Interviewer: How does an antibody grip a surface where exposed strands mix greasy side chains with charged ones, and backbone groups must be repaid for any water they lose? That is the problem posed by TPD1 protein homolog 1A-like, from Setaria.

The target sequence is: MRDVVVTQDEGHRQSNGAKRFAVEVANRGGDAVSGIHLMCGYNFRTVRPVDTDVIVEVGHGNCLLIDGGSIAPGGTVSFGYTSYVRYDMTLLATTYDGGSS

The starting antibody Fv is: VH: DVQLQESGPSLVKPSQTLSLTCSVTGDSLSNNMISWIRKFPGNRLEYMGFVFVEDMINYNPSLKSRISITRDTSKNQYYLDLNSVTTEDTATYYCANEVPGYWGQGTLVTVSA VL: DIVLTQSPATLSVTPGNSVSLSCRASQSVRYKLHWYQQKSHESPRLLIKYAKKLVSGIPSRFSGSGSGTDFTLSINSVETEDFGMYFCQQNDGQTSTFGGGTKLEIK

Designer: Structures and outcomes here are computed, so every change in binding is a prediction, not a measurement. Numbering runs sequentially along each chain, without a standard antibody scheme. Each variant is compared with the template, the best design so far.

Interviewer: Take heavy Glu54→Lys + light Asn91→His. Glu54 has no stable contact, and Asn91 only grazes target Glu57 and Val58. Is predicted binding gained or reduced?

Designer: Gained, and this variant becomes the template. Light His91 rests against target Val58, while heavy Lys54 reaches target Met1. The ring may cover the valine better than the small amide does, but the credit can't be divided between the substitutions.

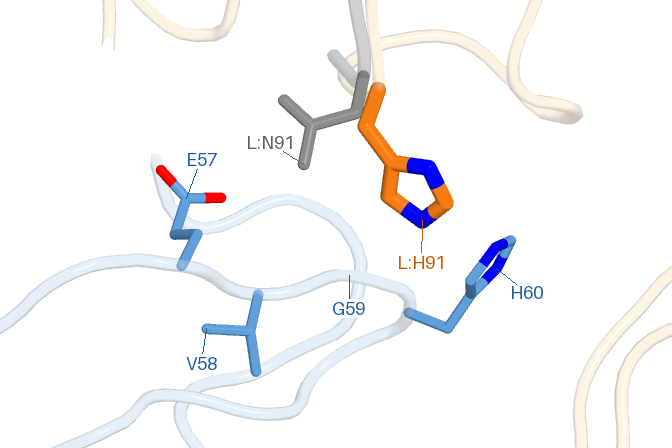
Light Asn91→His beside target Glu57, Val58, Gly59 and His60, with the old side chain gray, the new one orange and target residues blue. Only one of the repeated predictions is pictured each time, with dashes for its possible hydrogen bonds; the description keeps to bonds found in a majority of the models.

Interviewer: Heavy Phe52 lies against target His37, Asn62, Leu92 and Ala93. Light Arg30 pairs with target Glu57, lies along the like-charged Arg45 and hydrogen-bonds to the Phe44 backbone. What happens if we go with heavy Phe52→Val + light Arg30→Lys?

Designer: Predicted binding gets much weaker. The complex has no reliable modelled arrangement, so there are no new contacts to interpret. Losing a broad ring, an arginine's hydrogen-bonding reach, or both could be responsible.

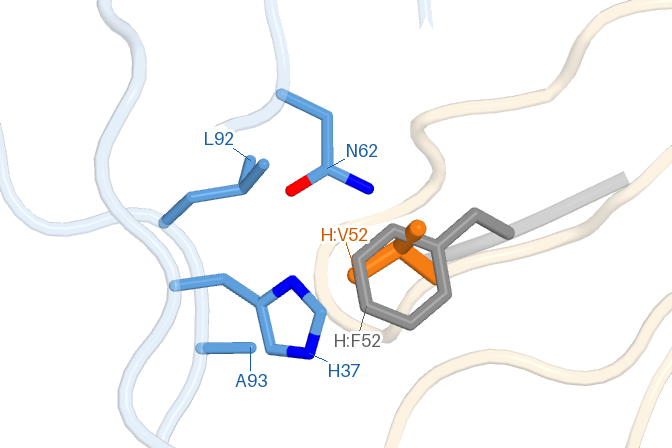
Heavy Phe52→Val with target His37, Asn62, Leu92 and Ala93.

Interviewer: Light Tyr31 touches target Thr52 and hydrogen-bonds to both the backbone and side chain of Glu57. In which direction does heavy Phe52→Tyr + light Tyr31→Phe push binding?

Designer: Downward, in the prediction. Heavy Tyr52 keeps the phenylalanine's neighbors. Light Phe31 still touches target Thr52 but loses the bonds to Glu57, and light Arg30 loses its salt bridge there too. I suspect the missing hydroxyl, though this pair doesn't isolate it.

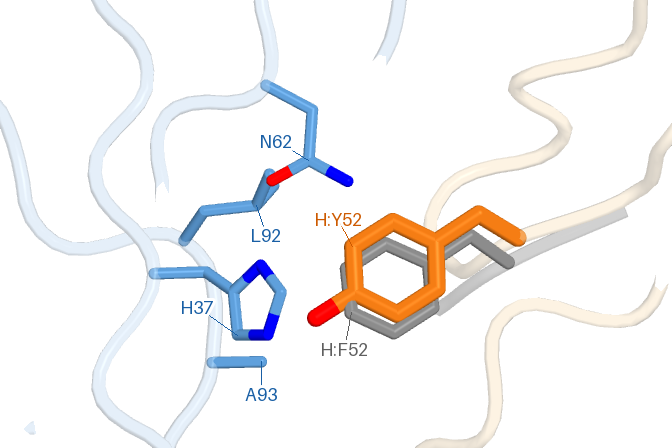
Heavy Phe52→Tyr with target His37, Asn62, Leu92 and Ala93.

Interviewer: Light Tyr50 covers target Val56 and, like light Tyr31, bonds to the Glu57 backbone. Is binding gained or reduced with light Tyr31→Arg + Tyr50→Arg?

Designer: Reduced, by the prediction. Arg50 forms salt bridges with target Asp53 and Asp67, bonds to Thr52 and still touches Val56, but Arg31 finds no lasting partner. The new charge pairs apparently don't repay the loss of the tyrosines' bonds to the strand.

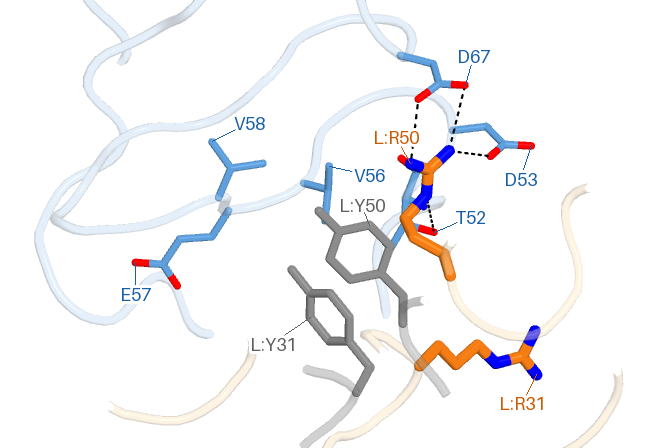
Light Tyr31→Arg + Tyr50→Arg with target Thr52, Asp53, Val56, Glu57, Val58 and Asp67.

Interviewer: Heavy Phe50 sits against target His60. What happens if we go with heavy Phe50→Ile?

Designer: Binding is predicted to weaken. Ile50 makes no steady contact, and heavy Phe52 trades target His37, Leu92 and Ala93 for Gly59 and His60. The ring at heavy 50 seems both to cover the histidine and to keep its neighbor in place.

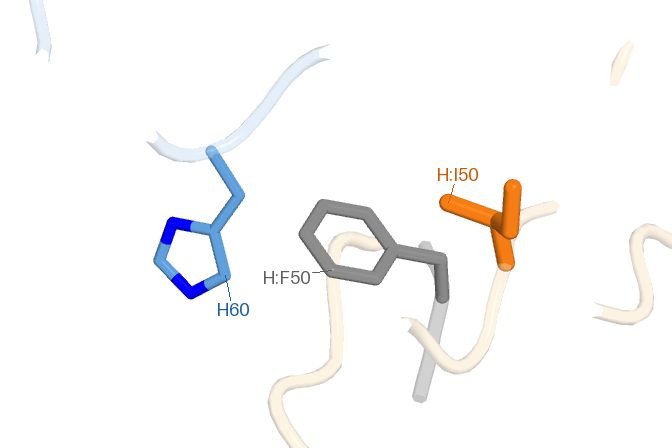
Heavy Phe50→Ile beside target His60.

Interviewer: Light Lys32 lies against target Glu57 and forms a salt bridge with it. In which direction does light Lys32→Leu push predicted binding?

Designer: Upward, and the template now carries Leu32 along with heavy Lys54 and light His91. Leucine keeps the contact with target Glu57 without the salt bridge. Burying a lysine costs water, and the glutamate has other partners in light Arg30 and Tyr31, so a nonpolar neighbor may be the better bargain.

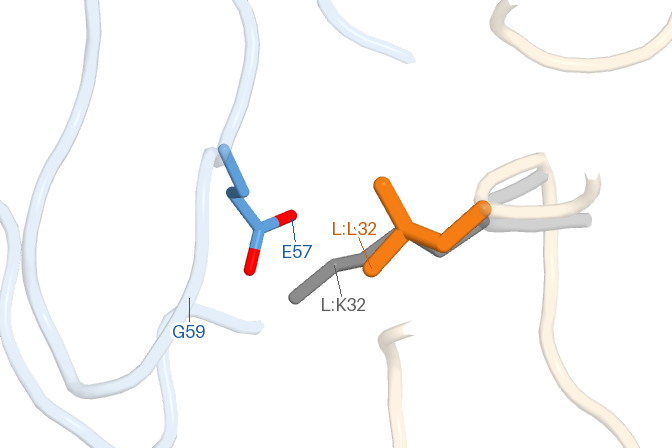
Light Lys32→Leu with target Glu57 and Gly59.

Interviewer: Consider heavy Phe52→Trp + Val99→Lys. Phe52 occupies its patch around target Leu92, and Val99 just brushes target Val58. Is binding gained or reduced?

Designer: Greatly reduced, as modelled. Trp52 touches the same residues, and Lys99 has no stable partner. Heavy Val53 loses target Leu92, and heavy Asn58 loses its hydrogen bond to target His60. The bulkier ring may displace its neighbors, or the unpaired charge may be costly.

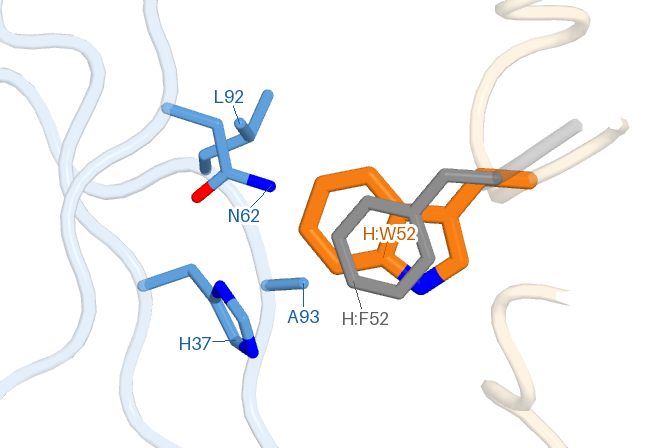
Heavy Phe52→Trp with target His37, Asn62, Leu92 and Ala93.

Interviewer: In this template, neither heavy Leu29 nor light Ser96 holds a steady contact. What happens if we go with heavy Leu29→Lys + light Ser96→Pro?

Designer: Nothing really; predicted binding is roughly unchanged, and the template stays. Heavy Lys29 only skims target Thr95, and light Pro96 makes no lasting contact. Both appear peripheral to the interface.

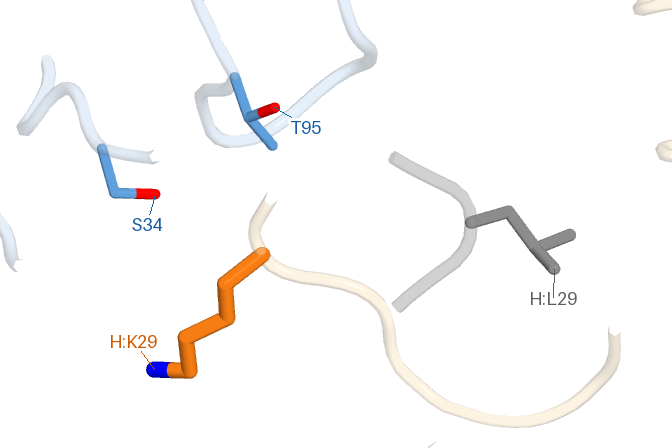
Heavy Leu29→Lys near target Ser34 and Thr95, with the old binder laid onto the new pose.

Interviewer: Heavy Val53 touches target Leu92 and Ala93, while heavy Phe50 meets His60. In which direction does heavy Phe50→His + Val53→Ile push binding?

Designer: The prediction moves downward. His50 still meets target His60, but Ile53 keeps only Leu92, and heavy Asn31 loses its bond to the target Thr94 backbone. The extra bulk may nudge this edge away, or the more polar ring may be a poorer partner.

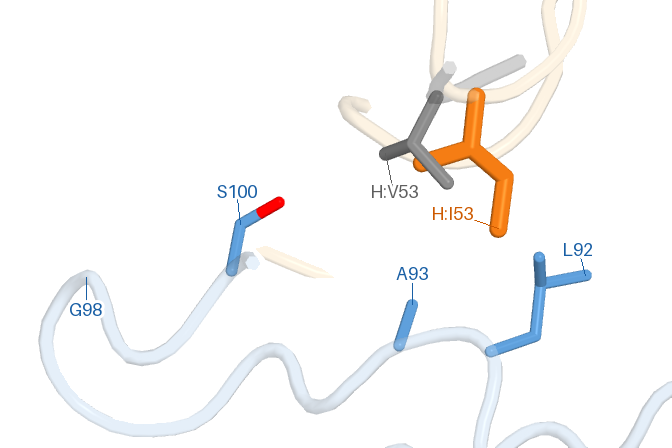
Heavy Val53→Ile with target Leu92, Ala93, Gly98 and Ser100.

Interviewer: Take heavy Phe50→Ile again, now with light Leu32 present and the phenylalanine still against target His60. Is binding gained or reduced?

Designer: Sharply reduced in the prediction. Ile50 hardly reaches the histidine, and heavy Phe52 again leaves target His37, Leu92 and Ala93 for His60. Seeing that in both backgrounds supports the idea that these phenylalanines work together.

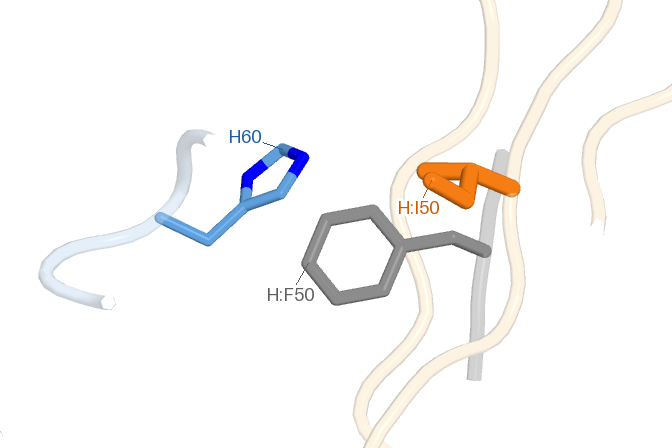
Heavy Phe50→Ile beside target His60, in the template carrying light Leu32.

Interviewer: What happens if we go with heavy Phe50→Arg + Phe52→Val, replacing the rings on target His60 and the Leu92 patch together?

Designer: Modelled binding gets far weaker, and the antibody shifts on the target. Arg50 bonds to the target Val58 backbone, Val52 touches His60 instead of the patch, and heavy Met56 loses target Leu92. A new hydrogen bond is probably poor compensation for so much nonpolar contact.

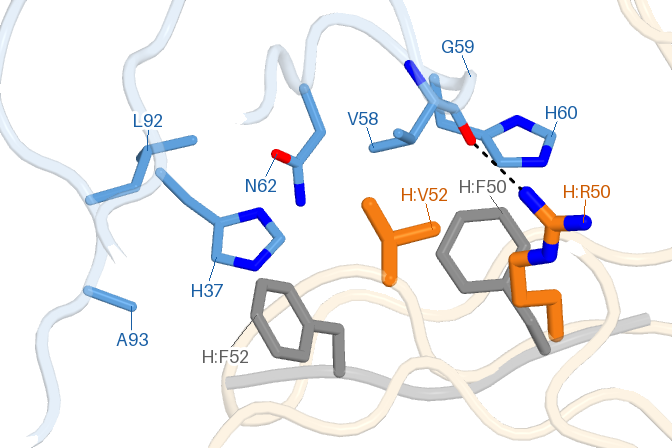
Heavy Phe50→Arg + Phe52→Val with target His37, Val58, Gly59, His60, Asn62, Leu92 and Ala93.

Interviewer: Light Tyr31 now touches target Thr52 and Val56, light Tyr50 touches Val56, and both bond to Glu57. In which direction does light Tyr31→Leu + Tyr50→Met push binding?

Designer: Steeply downward, as computed. Leu31 contacts target Pro49 instead, and Met50 lies against Thr52 and Val56. Neither replaces the hydrogen bonds to Glu57, which suggests that greasy contact alone is insufficient here.

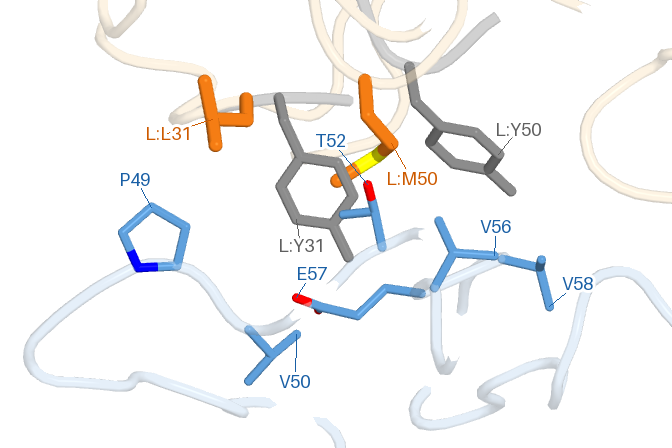
Light Tyr31→Leu + Tyr50→Met with target Pro49, Val50, Thr52, Val56, Glu57 and Val58.

Interviewer: Light Arg30 lies beside target Arg45 and shares target Glu57 with light Tyr31. Is binding gained or reduced with light Arg30→Gln + Tyr31→Glu?

Designer: Reduced, according to the prediction. Gln30 only brushes target Phe44, Arg45 and Thr46, while Glu31 holds no contact. The like-charge pairing with Arg45 disappears, but so do the salt bridge and the tyrosine's bonds. Target Glu57 may also repel the new carboxylate.

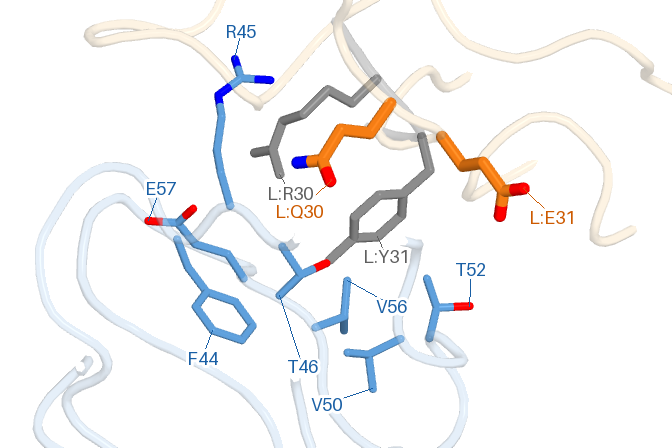
Light Arg30→Gln + Tyr31→Glu with target Phe44, Arg45, Thr46, Val50, Thr52, Val56 and Glu57.

Interviewer: What happens if we go with light Tyr31→Phe alone? The tyrosine touches target Thr52 and Val56 and bonds to Glu57.

Designer: Predicted binding gets much weaker. Phe31 keeps Thr52 and Val56 but cannot make those hydrogen bonds. Light Leu32 also loses target Glu57, and light Lys53 loses its bond to the target Thr52 backbone. Only a hydroxyl is removed, so that group likely anchors this part of the interface.

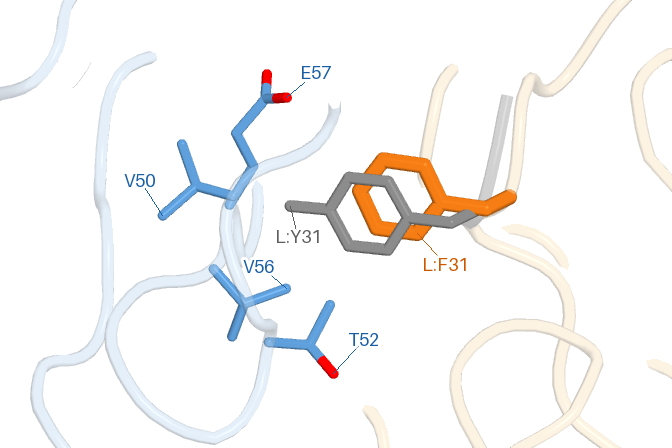
Light Tyr31→Phe with target Val50, Thr52, Val56 and Glu57.

Interviewer: Light Tyr50 covers target Val56 and bonds to the Glu57 backbone. In which direction does light Tyr50→Ala push binding?

Designer: Far downward, in the model. Ala50 touches only target Thr52, and the bonds from light Lys53 to the target Thr52 backbone and from heavy Asn58 to target His60 vanish. Arginine and methionine also lack the Glu57 bond, so tyrosine's advantage may be covering Val56 while reaching that backbone.

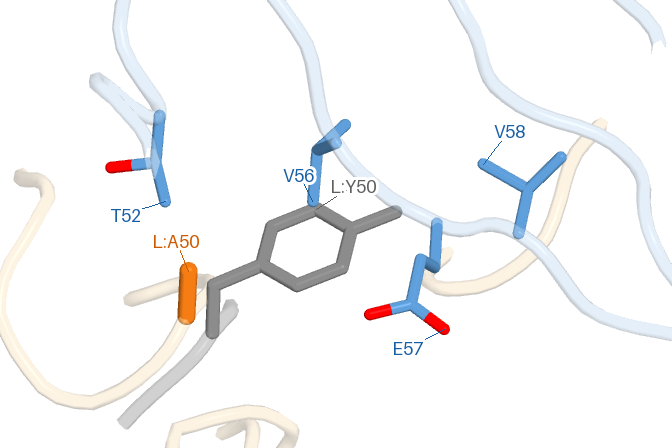
Light Tyr50→Ala with target Thr52, Val56, Glu57 and Val58.

Interviewer: Is binding gained or reduced with light Tyr31→Met, putting a flexible side chain where the ring meets target Thr52, Val56 and Glu57?

Designer: Heavily reduced, by the prediction. Met31 settles on no target residue, and light Leu32 again loses target Glu57. Methionine offers neither a rigid face nor a hydroxyl, which plausibly explains the loss.

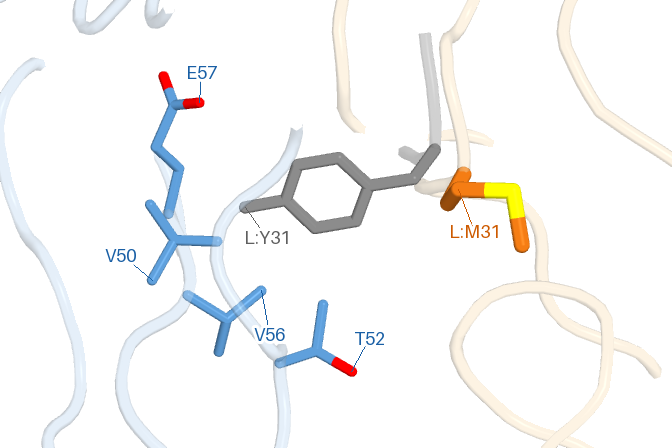
Light Tyr31→Met with target Val50, Thr52, Val56 and Glu57.

Interviewer: What happens if we go with light Arg30→Gln + Tyr31→Lys? Both old residues engage target Glu57, and the arginine also lies along Arg45.

Designer: Binding is predicted to get far weaker. Gln30 merely grazes target Phe44 and Arg45, and Lys31 finds no stable partner despite the nearby glutamate. With arginine and glutamate also unpartnered at light 31, geometry seems to matter more than charge.

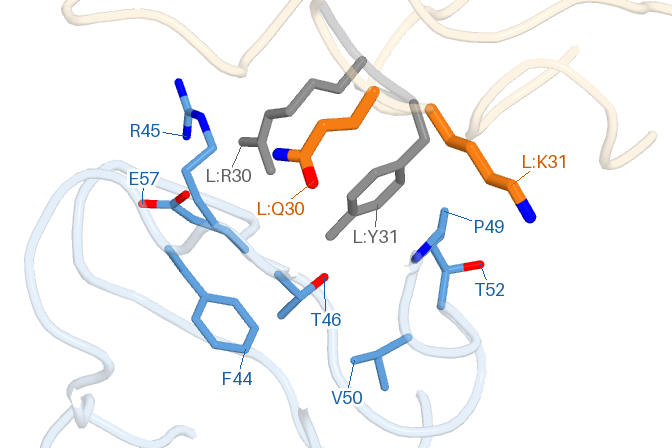
Light Arg30→Gln + Tyr31→Lys with target Phe44, Arg45, Thr46, Pro49, Val50, Thr52 and Glu57.

Interviewer: Which design comes out best overall?

Designer: The template with heavy Glu54→Lys + light Asn91→His + light Lys32→Leu. Its predicted binding is far better than the starting design's, with moderate confidence in the interface. Heavy Lys54 has no steady contact in this complex, so its contribution is unclear.

The sequence is: VH: DVQLQESGPSLVKPSQTLSLTCSVTGDSLSNNMISWIRKFPGNRLEYMGFVFVKDMINYNPSLKSRISITRDTSKNQYYLDLNSVTTEDTATYYCANEVPGYWGQGTLVTVSA VL: DIVLTQSPATLSVTPGNSVSLSCRASQSVRYLLHWYQQKSHESPRLLIKYAKKLVSGIPSRFSGSGSGTDFTLSINSVETEDFGMYFCQQHDGQTSTFGGGTKLEIK

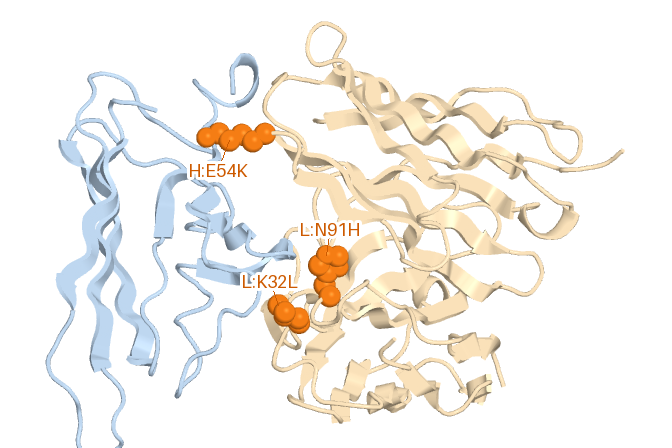
The whole final complex, with the target pale blue, the binder pale orange and side chains that differ from the start as orange spheres.

Interviewer: So what does this target want from a binder?

Designer: The predictions favor tyrosines at light 31 and 50, covering target Val56 and hydrogen-bonding to Glu57. Beside them, leucine is preferred to lysine at light 32, and light His91 covers target Val58, though it is never assessed alone. Around them, the template keeps salt bridges from light Arg30, Lys49, Lys53 and Asp92 to target Glu57, Asp67, Asp53 and Arg45, respectively.

On the heavy chain, they favor phenylalanine at 50, against target His60. Phe52 looks worth keeping on the His37, Asn62, Leu92 and Ala93 patch, flanked by heavy Val53 and Met56, although it only ever changes alongside another residue.

They argue against dropping the light Tyr31 hydroxyl, replacing these rings with aliphatic side chains, or trading a fitted aromatic for a charge simply because an opposite charge lies nearby.